# A helical minibinder against a Lachnospiraceae thioredoxin domain-containing protein

The target was a thioredoxin domain-containing protein from Lachnospiraceae, or possibly one domain of it: MMYNDGESMRNDGESMRIEVKQYGSETCAPCVAIRRKLEEWQRAHPTVKYSYLPIEVHQEEAAQKGILSVPTVIAEIDGTEVARESGYFSLDKMLARLERYMKMAGETEL

The starting design was a minibinder of 85 residues: SPRYARQVKELRERLLKAVVENLKRFVRKYAKGFSPDEAYEFYLEQMAKLEYYARKKGWNDEHIREFRKDVKAAFGLVLNRVANQ

Here is the predicted structure of the unmutated complex.
């Protein structure tokens, strides 16, 4: 619950805010496969916030972010977009990059 | 080959570390103020030097494209944390 001391993780060495957003559609078969892999990956990285965003009900957000096709996966660290892939891409390579950026962001506080 | 892949990975990590150190030095100059044009010119100079060096070490176009993504992420993270806070 939020009122306990857990809410002060920032005081314990700056908790990074890592978000992965997937834009998809019910009629997009590749989106299902990407979603399954991201959900599995997120369970192994519980501090990462994962969101699945159907474009049918997130049209303004998709337009503002320039989402031109699905699937589109966007990763952010502390509000900075650090990776984006759309259409046909290797999710494994994208996640390897994100893991590298998470490590780099932690070490940048040297 | 596994040896080549390891060499690419190790060099990538070294070059990213160097980029971060160079960005830290650039940010110290930011303490007196800077323009977006100065930040962009610094980014372009870093990329040109790193791509040239990496190609001399045998990197192919795919390695360069992936590295560009890494450097862009590093640049955004460092500048956002220090300059925009």
């Amino acid at each position: 619950m939020m009122y306990n001391d857990g809410e002060s993780m920032r005081n314990d060495g700056e908790s990074m805010r890592i978000e992965v957003k997937q834009y998809g559609s019910e009629t997009c078969a590749p989106c299902v496969a990407i979603r399954r892999k991201l959900e599995e990956w997120q369970r192994a990285h519980p501090t990462v916030k994962y969101s699945y965003l159907p474009i049918e009900v997130h049209q303004e957000e998709a337009a503002q972010k320039g989402i031109l096709s699905v699937p589109t996966v966007i990763a952010e660290i502390d509000g900075t977009e650090v990776a984006r892939e759309s259409g046909y891409f290797s999710l494994d390579k994208m996640l390897a990059r994100l893991e590298r950026y998470m490590k780099m962001a932690g070490e940048t506080e040297l | 080959s596994p040896r080549y892949a390891r060499q690419v990975k190790e060099l990538r990590e070294r070059l990213l570390k160097a980029v971060v150190e160079n960005l830290k030095r650039f940010v110290r100059k930011y303490a007196k103020g800077f323009s977006p044009d100065e930040a962009y010119e610094f980014y372009l100079e870093q990329m040109a030097k790193l791509e040239y060096y990496a190609r001399k070490k045998g990197w192919n176009d795919e390695h360069i494209r992936e590295f560009r993504k890494d450097v862009k992420a590093a640049f955004g993270l460092v500048l956002n944390r220090v300059a925009n806070q």

The site combined a helical face of the target, bearing the basic K93, R97 and R100 alongside Y101 and M104, with strand residues I77, T80 and V82 and a tail ending in L110. Helix 3 of the starting binder made most of the contacts. Its E62, E66 and D70 formed salt bridges with the basic residues, A73, A74 and L77 supplied nonpolar packing, and N80 added a hydrogen bond. From helix 1, R12, V20 and K24 lay against target R100, M104 and L110, respectively.

All structures and binding effects described here were computed, not measured. Each mutant was built from, and compared with, the best design so far, called the reference.

## Basic residues facing the target

For R12M+R81E, much weaker binding was computed. Binder R12 had rested against target R100 despite their like charges, and binder R81 had grazed target E109. The mutant could not be placed reliably on the target, so its contacts were unknown. A glutamate near E109 may have been repelled, but the effects of the two mutations could not be separated.

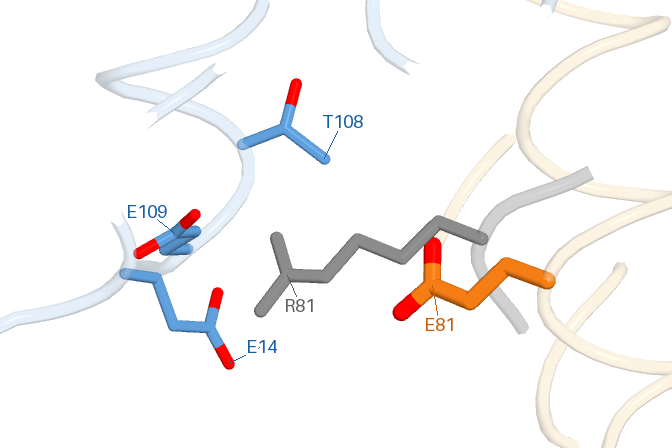
R81E is laid onto the reference pose near target E14, T108 and E109, with the old side chain gray, the new one orange and the target's residues blue. These views use one predicted model apiece and draw its polar contacts as dashes; the text counts only contacts that most of the models share.

The R81K mutant was predicted to bind about as well as the reference. The lysine lay against target L110 instead of brushing E109. Keeping a long, positive side chain probably made the exchange tolerable, but it was not carried forward.

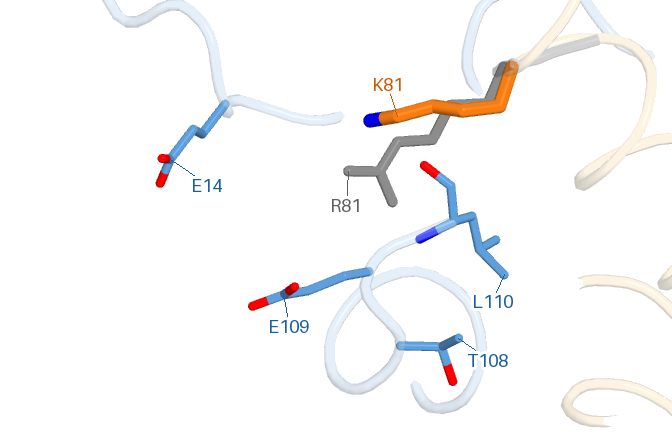
R81K is shown with target E14, T108, E109 and L110.

K69H+A73I was modelled as an impaired binder. Binder K69 had formed a salt bridge with target E85 while lying against the like-charged R97; histidine instead touched and hydrogen-bonded to target Y101. Isoleucine at 73 kept alanine's contacts with target V82 and Y101 and added M104. Helix 1 gained contacts too, but binder E66 lost its salt bridge, D70 its backbone hydrogen bond with target Y101, and L77 its contact with target V82. The new residues may have unsettled helix 3, and the starting design remained the reference.

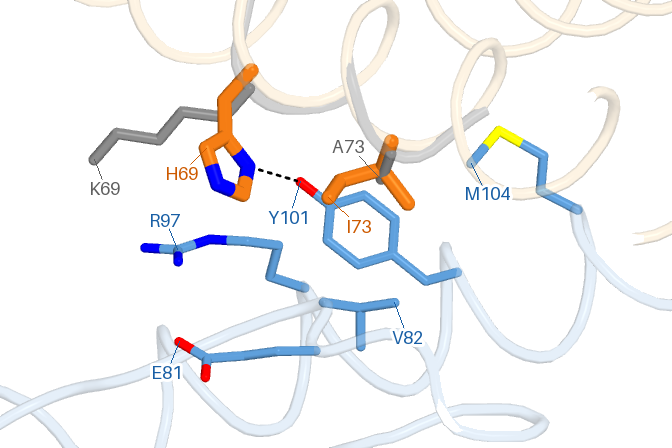
K69H+A73I is shown with target V82, R97, Y101 and M104, with the old binder laid onto the new pose.

## Behind and beside the contact face

When F67L was introduced, the predicted complex was tighter. Neither residue at this helix 3 position made steady contact with the target. Elsewhere, binder L16 gained packing against target Y101, while binder A74 lost its packing against M104. The effect was presumably indirect, with the smaller leucine perhaps letting the helices settle differently. F67L was kept in the new reference.

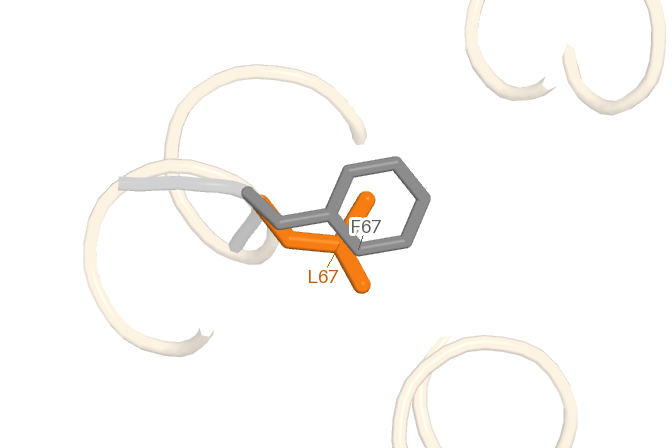
F67L is shown with no target residue close enough to draw.

Weaker binding was computed for I64V, which was discarded. This helix 3 position also lacked steady target contact before and after mutation. Binder R28 gained a hydrogen bond to the backbone of target E109, and binder A74 again met M104, but such gains did not explain the decline. Removing one carbon may have loosened the binder's own packing.

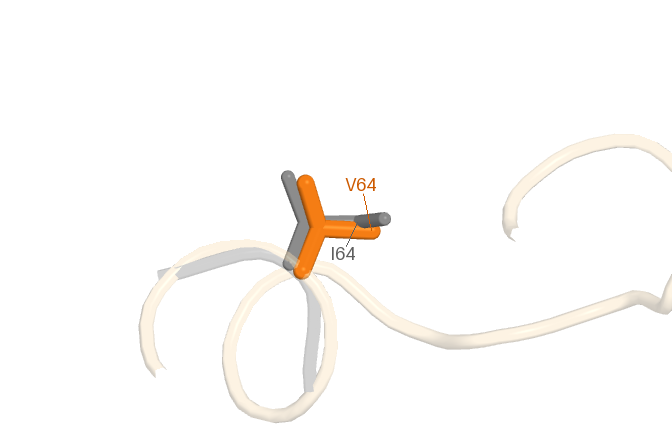
I64V is shown with no target residue in drawing range.

The V20L+V82H mutant was expected to bind far more loosely. In helix 1, V20 had touched target M104 and T108, whereas leucine touched only M104. Binder K24 also lost its hydrogen bond to the backbone of target E109. Binder position 82 had no steady target contact with either side chain. Leucine may have fitted poorly beside the target's tail, although a cost from the histidine could not be excluded.

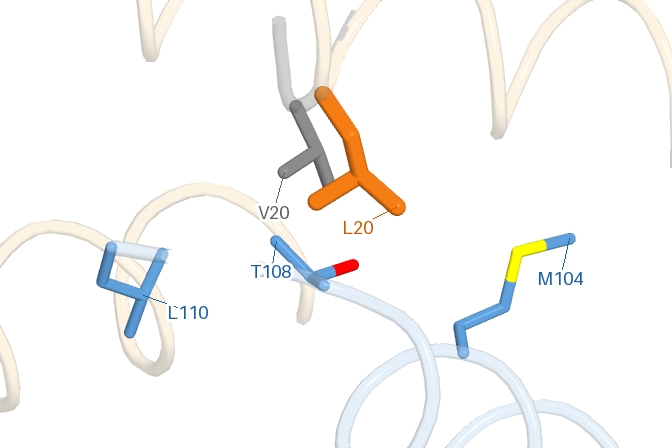
V20L is shown with target M104, T108 and L110.

For Y52K+V82H, the prediction was an impaired binder. Neither position 52, in helix 2, nor position 82 engaged the target steadily before or after. New packing of binder A74 against target M104, and of binder L77 against L110, did not account for the loss. V82H was common to this mutant and the previous one, which made it suspect, but it was never tested alone. Neither pair was retained.

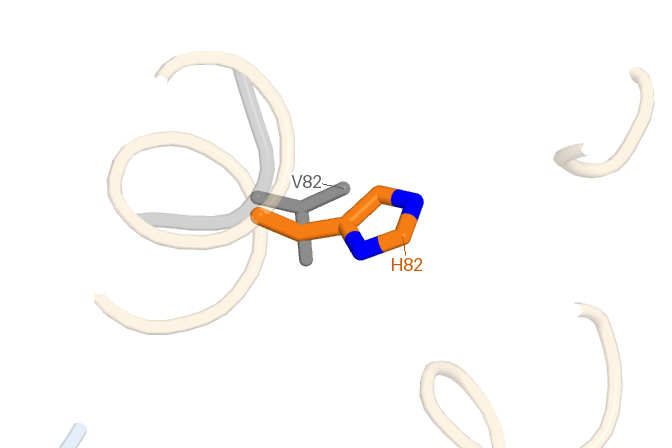
Binder V82H is shown with no target residue near enough to include.

## Polar positions along helices 1 and 3

With Q7E introduced, the modelled complex was essentially no different. Glutamine and glutamate alike made no lasting target contact from this position early in helix 1, so the added charge apparently had little to act on. The reference kept Q7.

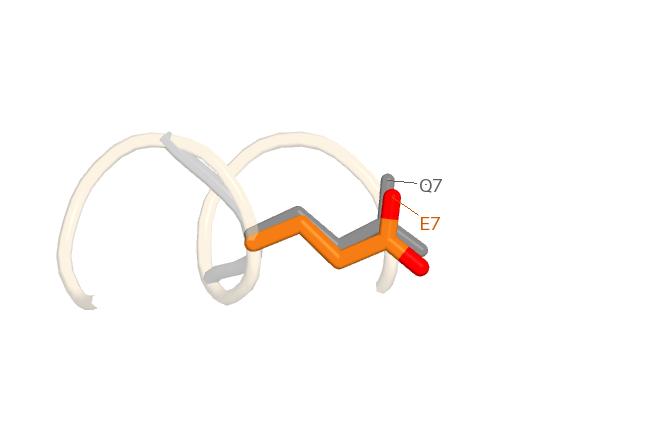
Q7E is shown with the old binder laid onto the new pose and no target residue in range.

Computation gave much weaker binding for E21M+E66R. Binder E66 had paired with target R97, but arginine found no steady partner; position 21 in helix 1 had none in either form. The binder shifted, and its R12, L16 and V20 lost contact with target R100, Y101 and M104, respectively. Placing a positive charge opposite a basic surface was a plausible cause, though E21M may have contributed. Both were dropped.

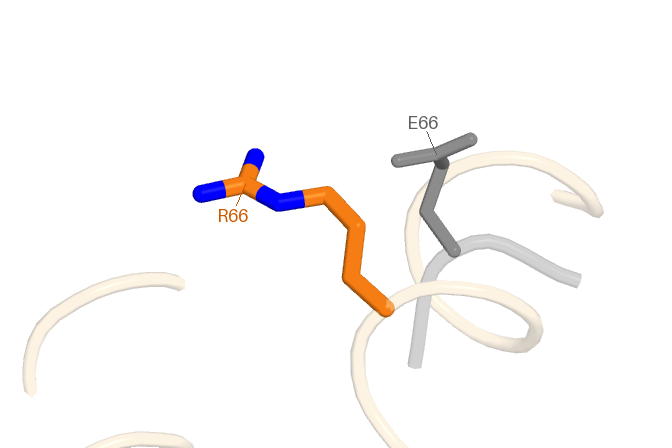
E66R is shown with the old binder laid onto the new pose and no target residue close enough to draw.

The N80E mutant was predicted to bind far more loosely and was rejected. Binder N80, late in helix 3, had both touched and hydrogen-bonded to target T80. With glutamate, no dependable binding arrangement emerged. Glutamate is longer than asparagine and lacks its hydrogen-bond-donating amide, and its charge may also have been repelled by nearby target D78.

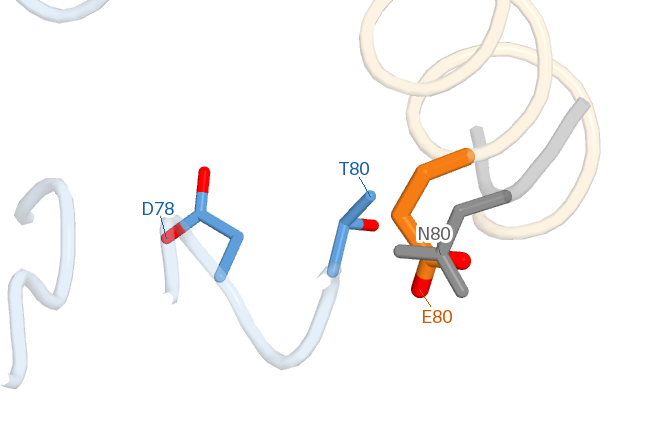
N80E is shown with target D78 and T80.

R65E+K69L was modelled as a greatly improved binder. Leucine at 69 gave up the salt bridge to target E85 but still lay against R97, now without a like charge, and made a backbone hydrogen bond with target Y101. Position 65 had no steady target contact in either form. Binder E13 gained a salt bridge to target R100, and binder L77 reached A105. The bridge from binder E66 to target R97 was lost, as was packing by binder L16 against Y101 and by N80 against T80.

Both mutations made helix 3 less positive, which probably suited the target's basic face, but neither could be credited alone. They joined F67L in the reference.

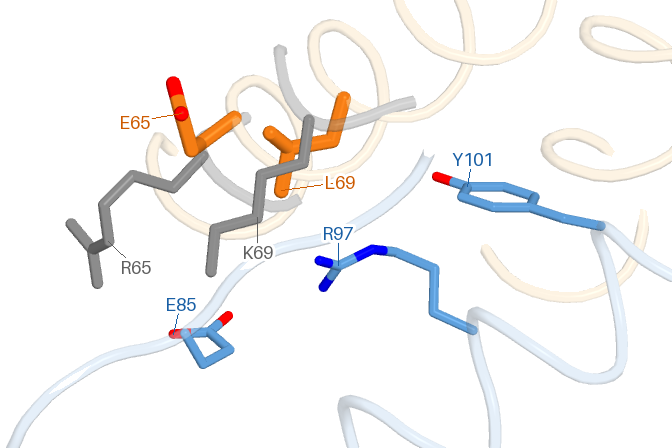
R65E+K69L is shown with target E85, R97 and Y101.

## The target's tail and helical face

When V78L+R81V was introduced, the predicted complex was much weaker. In this reference, binder R81 formed salt bridges with target D78 and E109, hydrogen-bonded to T108 and the backbone of A105, and lay along the tail. Valine, short and nonpolar, kept only the contact with L110. Binder V78 had rested against target T108, whereas leucine merely grazed L110. Binder E13 also switched from target R100 to K103, and binder K24 lost its hydrogen bond to the backbone of E107. Loss of the arginine's polar network was the likeliest, though not an isolated, cause. The reference stood.

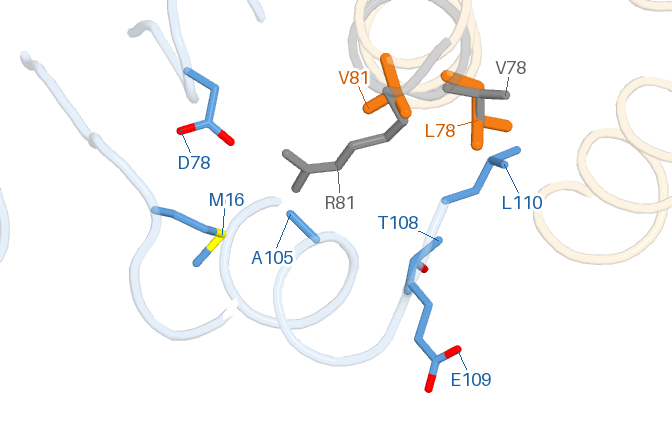
V78L+R81V is shown with target D78, A105, T108, E109 and L110.

Far weaker binding was computed for L16W. Leucine in helix 1 had touched target M104, and tryptophan reached Y101 as well. However, the binder moved, and its R12 and E13 both lost hold of target R100. The large ring seemed to fit only by displacing the helix, so L16 was retained.

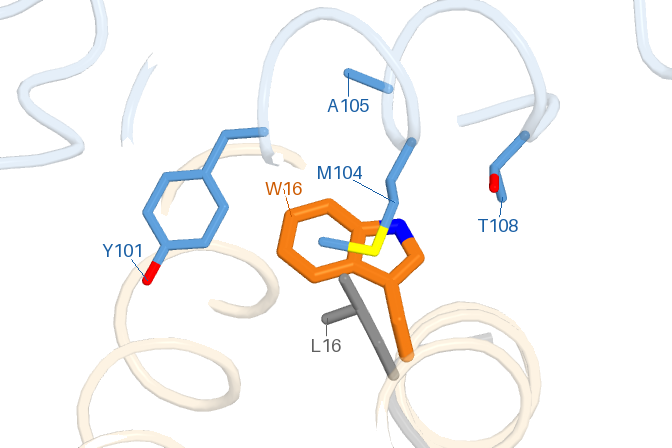
L16W is shown with target Y101, M104, A105 and T108, with the old binder laid onto the new pose.

The E62I+A73M mutant was expected to bind much more loosely and was not kept. Isoleucine at 62 lost the salt bridge to target K93 and made no steady contact in its place. Methionine at 73 added target M104 to the contacts with V82 and Y101, as isoleucine had earlier. Binder V20 gained target E107, but binder E13 and V27 parted from R100 and L110, respectively. The missing charge, crowding at 73, or both may have been responsible.

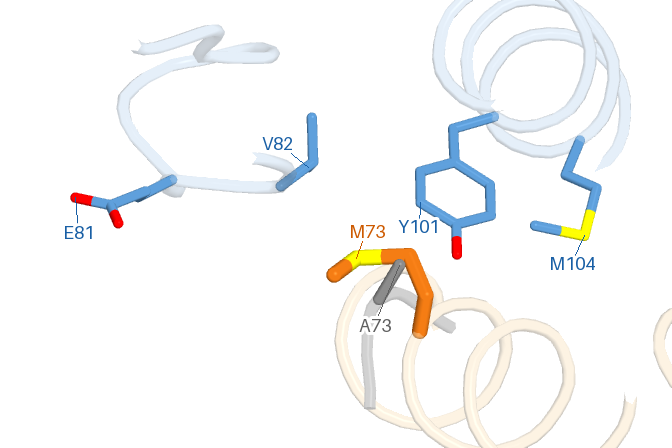
A73M is shown with target E81, V82, Y101 and M104.

For E62Y+D70L, the prediction was a severely impaired binder. Binder E62 had paired with target K93, while D70 had paired with R100 and both touched and hydrogen-bonded to Y101. No trustworthy placement was found for the mutant, which was discarded. Removing two carboxylates probably cost much of the attraction to the basic face, although each one's share was unknown.

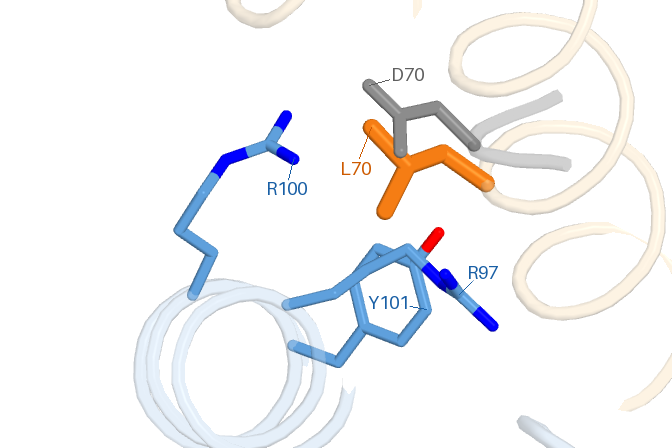
D70L is laid onto the reference pose near target R97, R100 and Y101.

With A74W+R81F introduced, the modelled complex was weaker. Binder A74 had only skimmed target M104, whereas tryptophan lay against Y101, M104, A105 and L110. Phenylalanine at 81 kept contact with L110 but none of arginine's polar bonds. Binder K17 gained target M104, but binder E13 left R100 and came near the like-charged E107, to whose backbone binder K24 no longer bonded. The added packing apparently did not repay the polar losses, and the pair was not adopted.

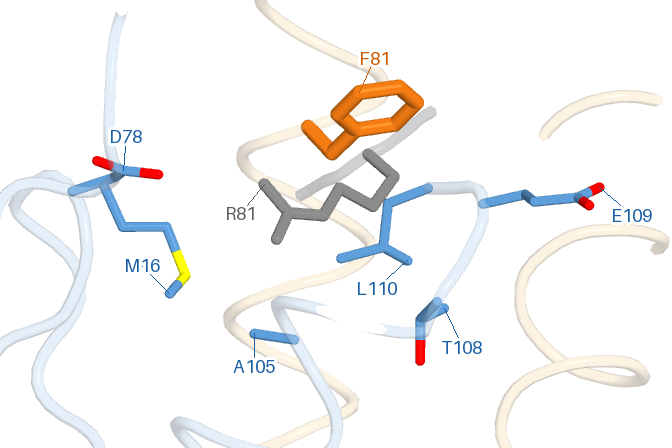
R81F is shown with target D78, A105, T108, E109 and L110.

## The interface as a whole

The best design was R65E+F67L+K69L, predicted to bind far more tightly than the starting design, with a confidently modelled interface: SPRYARQVKELRERLLKAVVENLKRFVRKYAKGFSPDEAYEFYLEQMAKLEYYARKKGWNDEHIEELRLDVKAAFGLVLNRVANQ

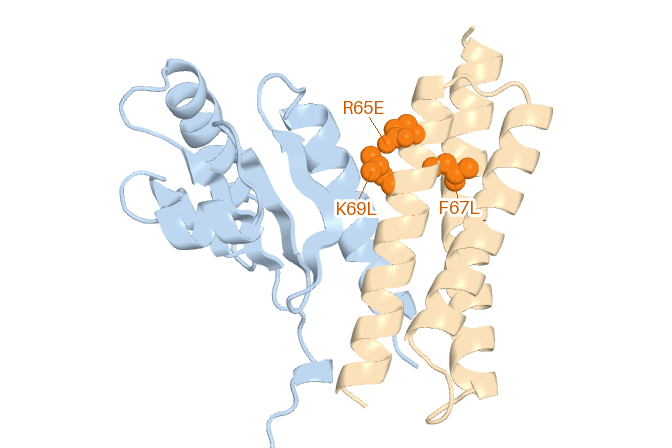
The final complex is shown with the target pale blue, the binder pale orange and the side chains of R65E+F67L+K69L as orange spheres.

The predictions favored a binder that met the target's basic face with acidic side chains: E62 opposite target K93, and E13 and D70 opposite R100, with D70 also bonding to Y101. Near target R97, they favored leucine at binder position 69 together with glutamate at 65. Small and medium nonpolar residues, binder L16, V20, A73 and L77, covered the patch around target V82, Y101 and M104. Toward target D78 and the tail, the preferred design offered a neutral amide at N80 and long basic side chains at K24 and R81. Away from the contact face, leucine was favored over phenylalanine at 67, and isoleucine over valine at 64.

The clearest things to avoid at the interface were tryptophan at binder position 16 and glutamate at 80. With less certainty, because the mutations came in pairs, the predictions also disfavored larger residues at 20 and 73, a positive charge at 66, loss of the acids at 62 and 70, and acidic or nonpolar replacements for R81.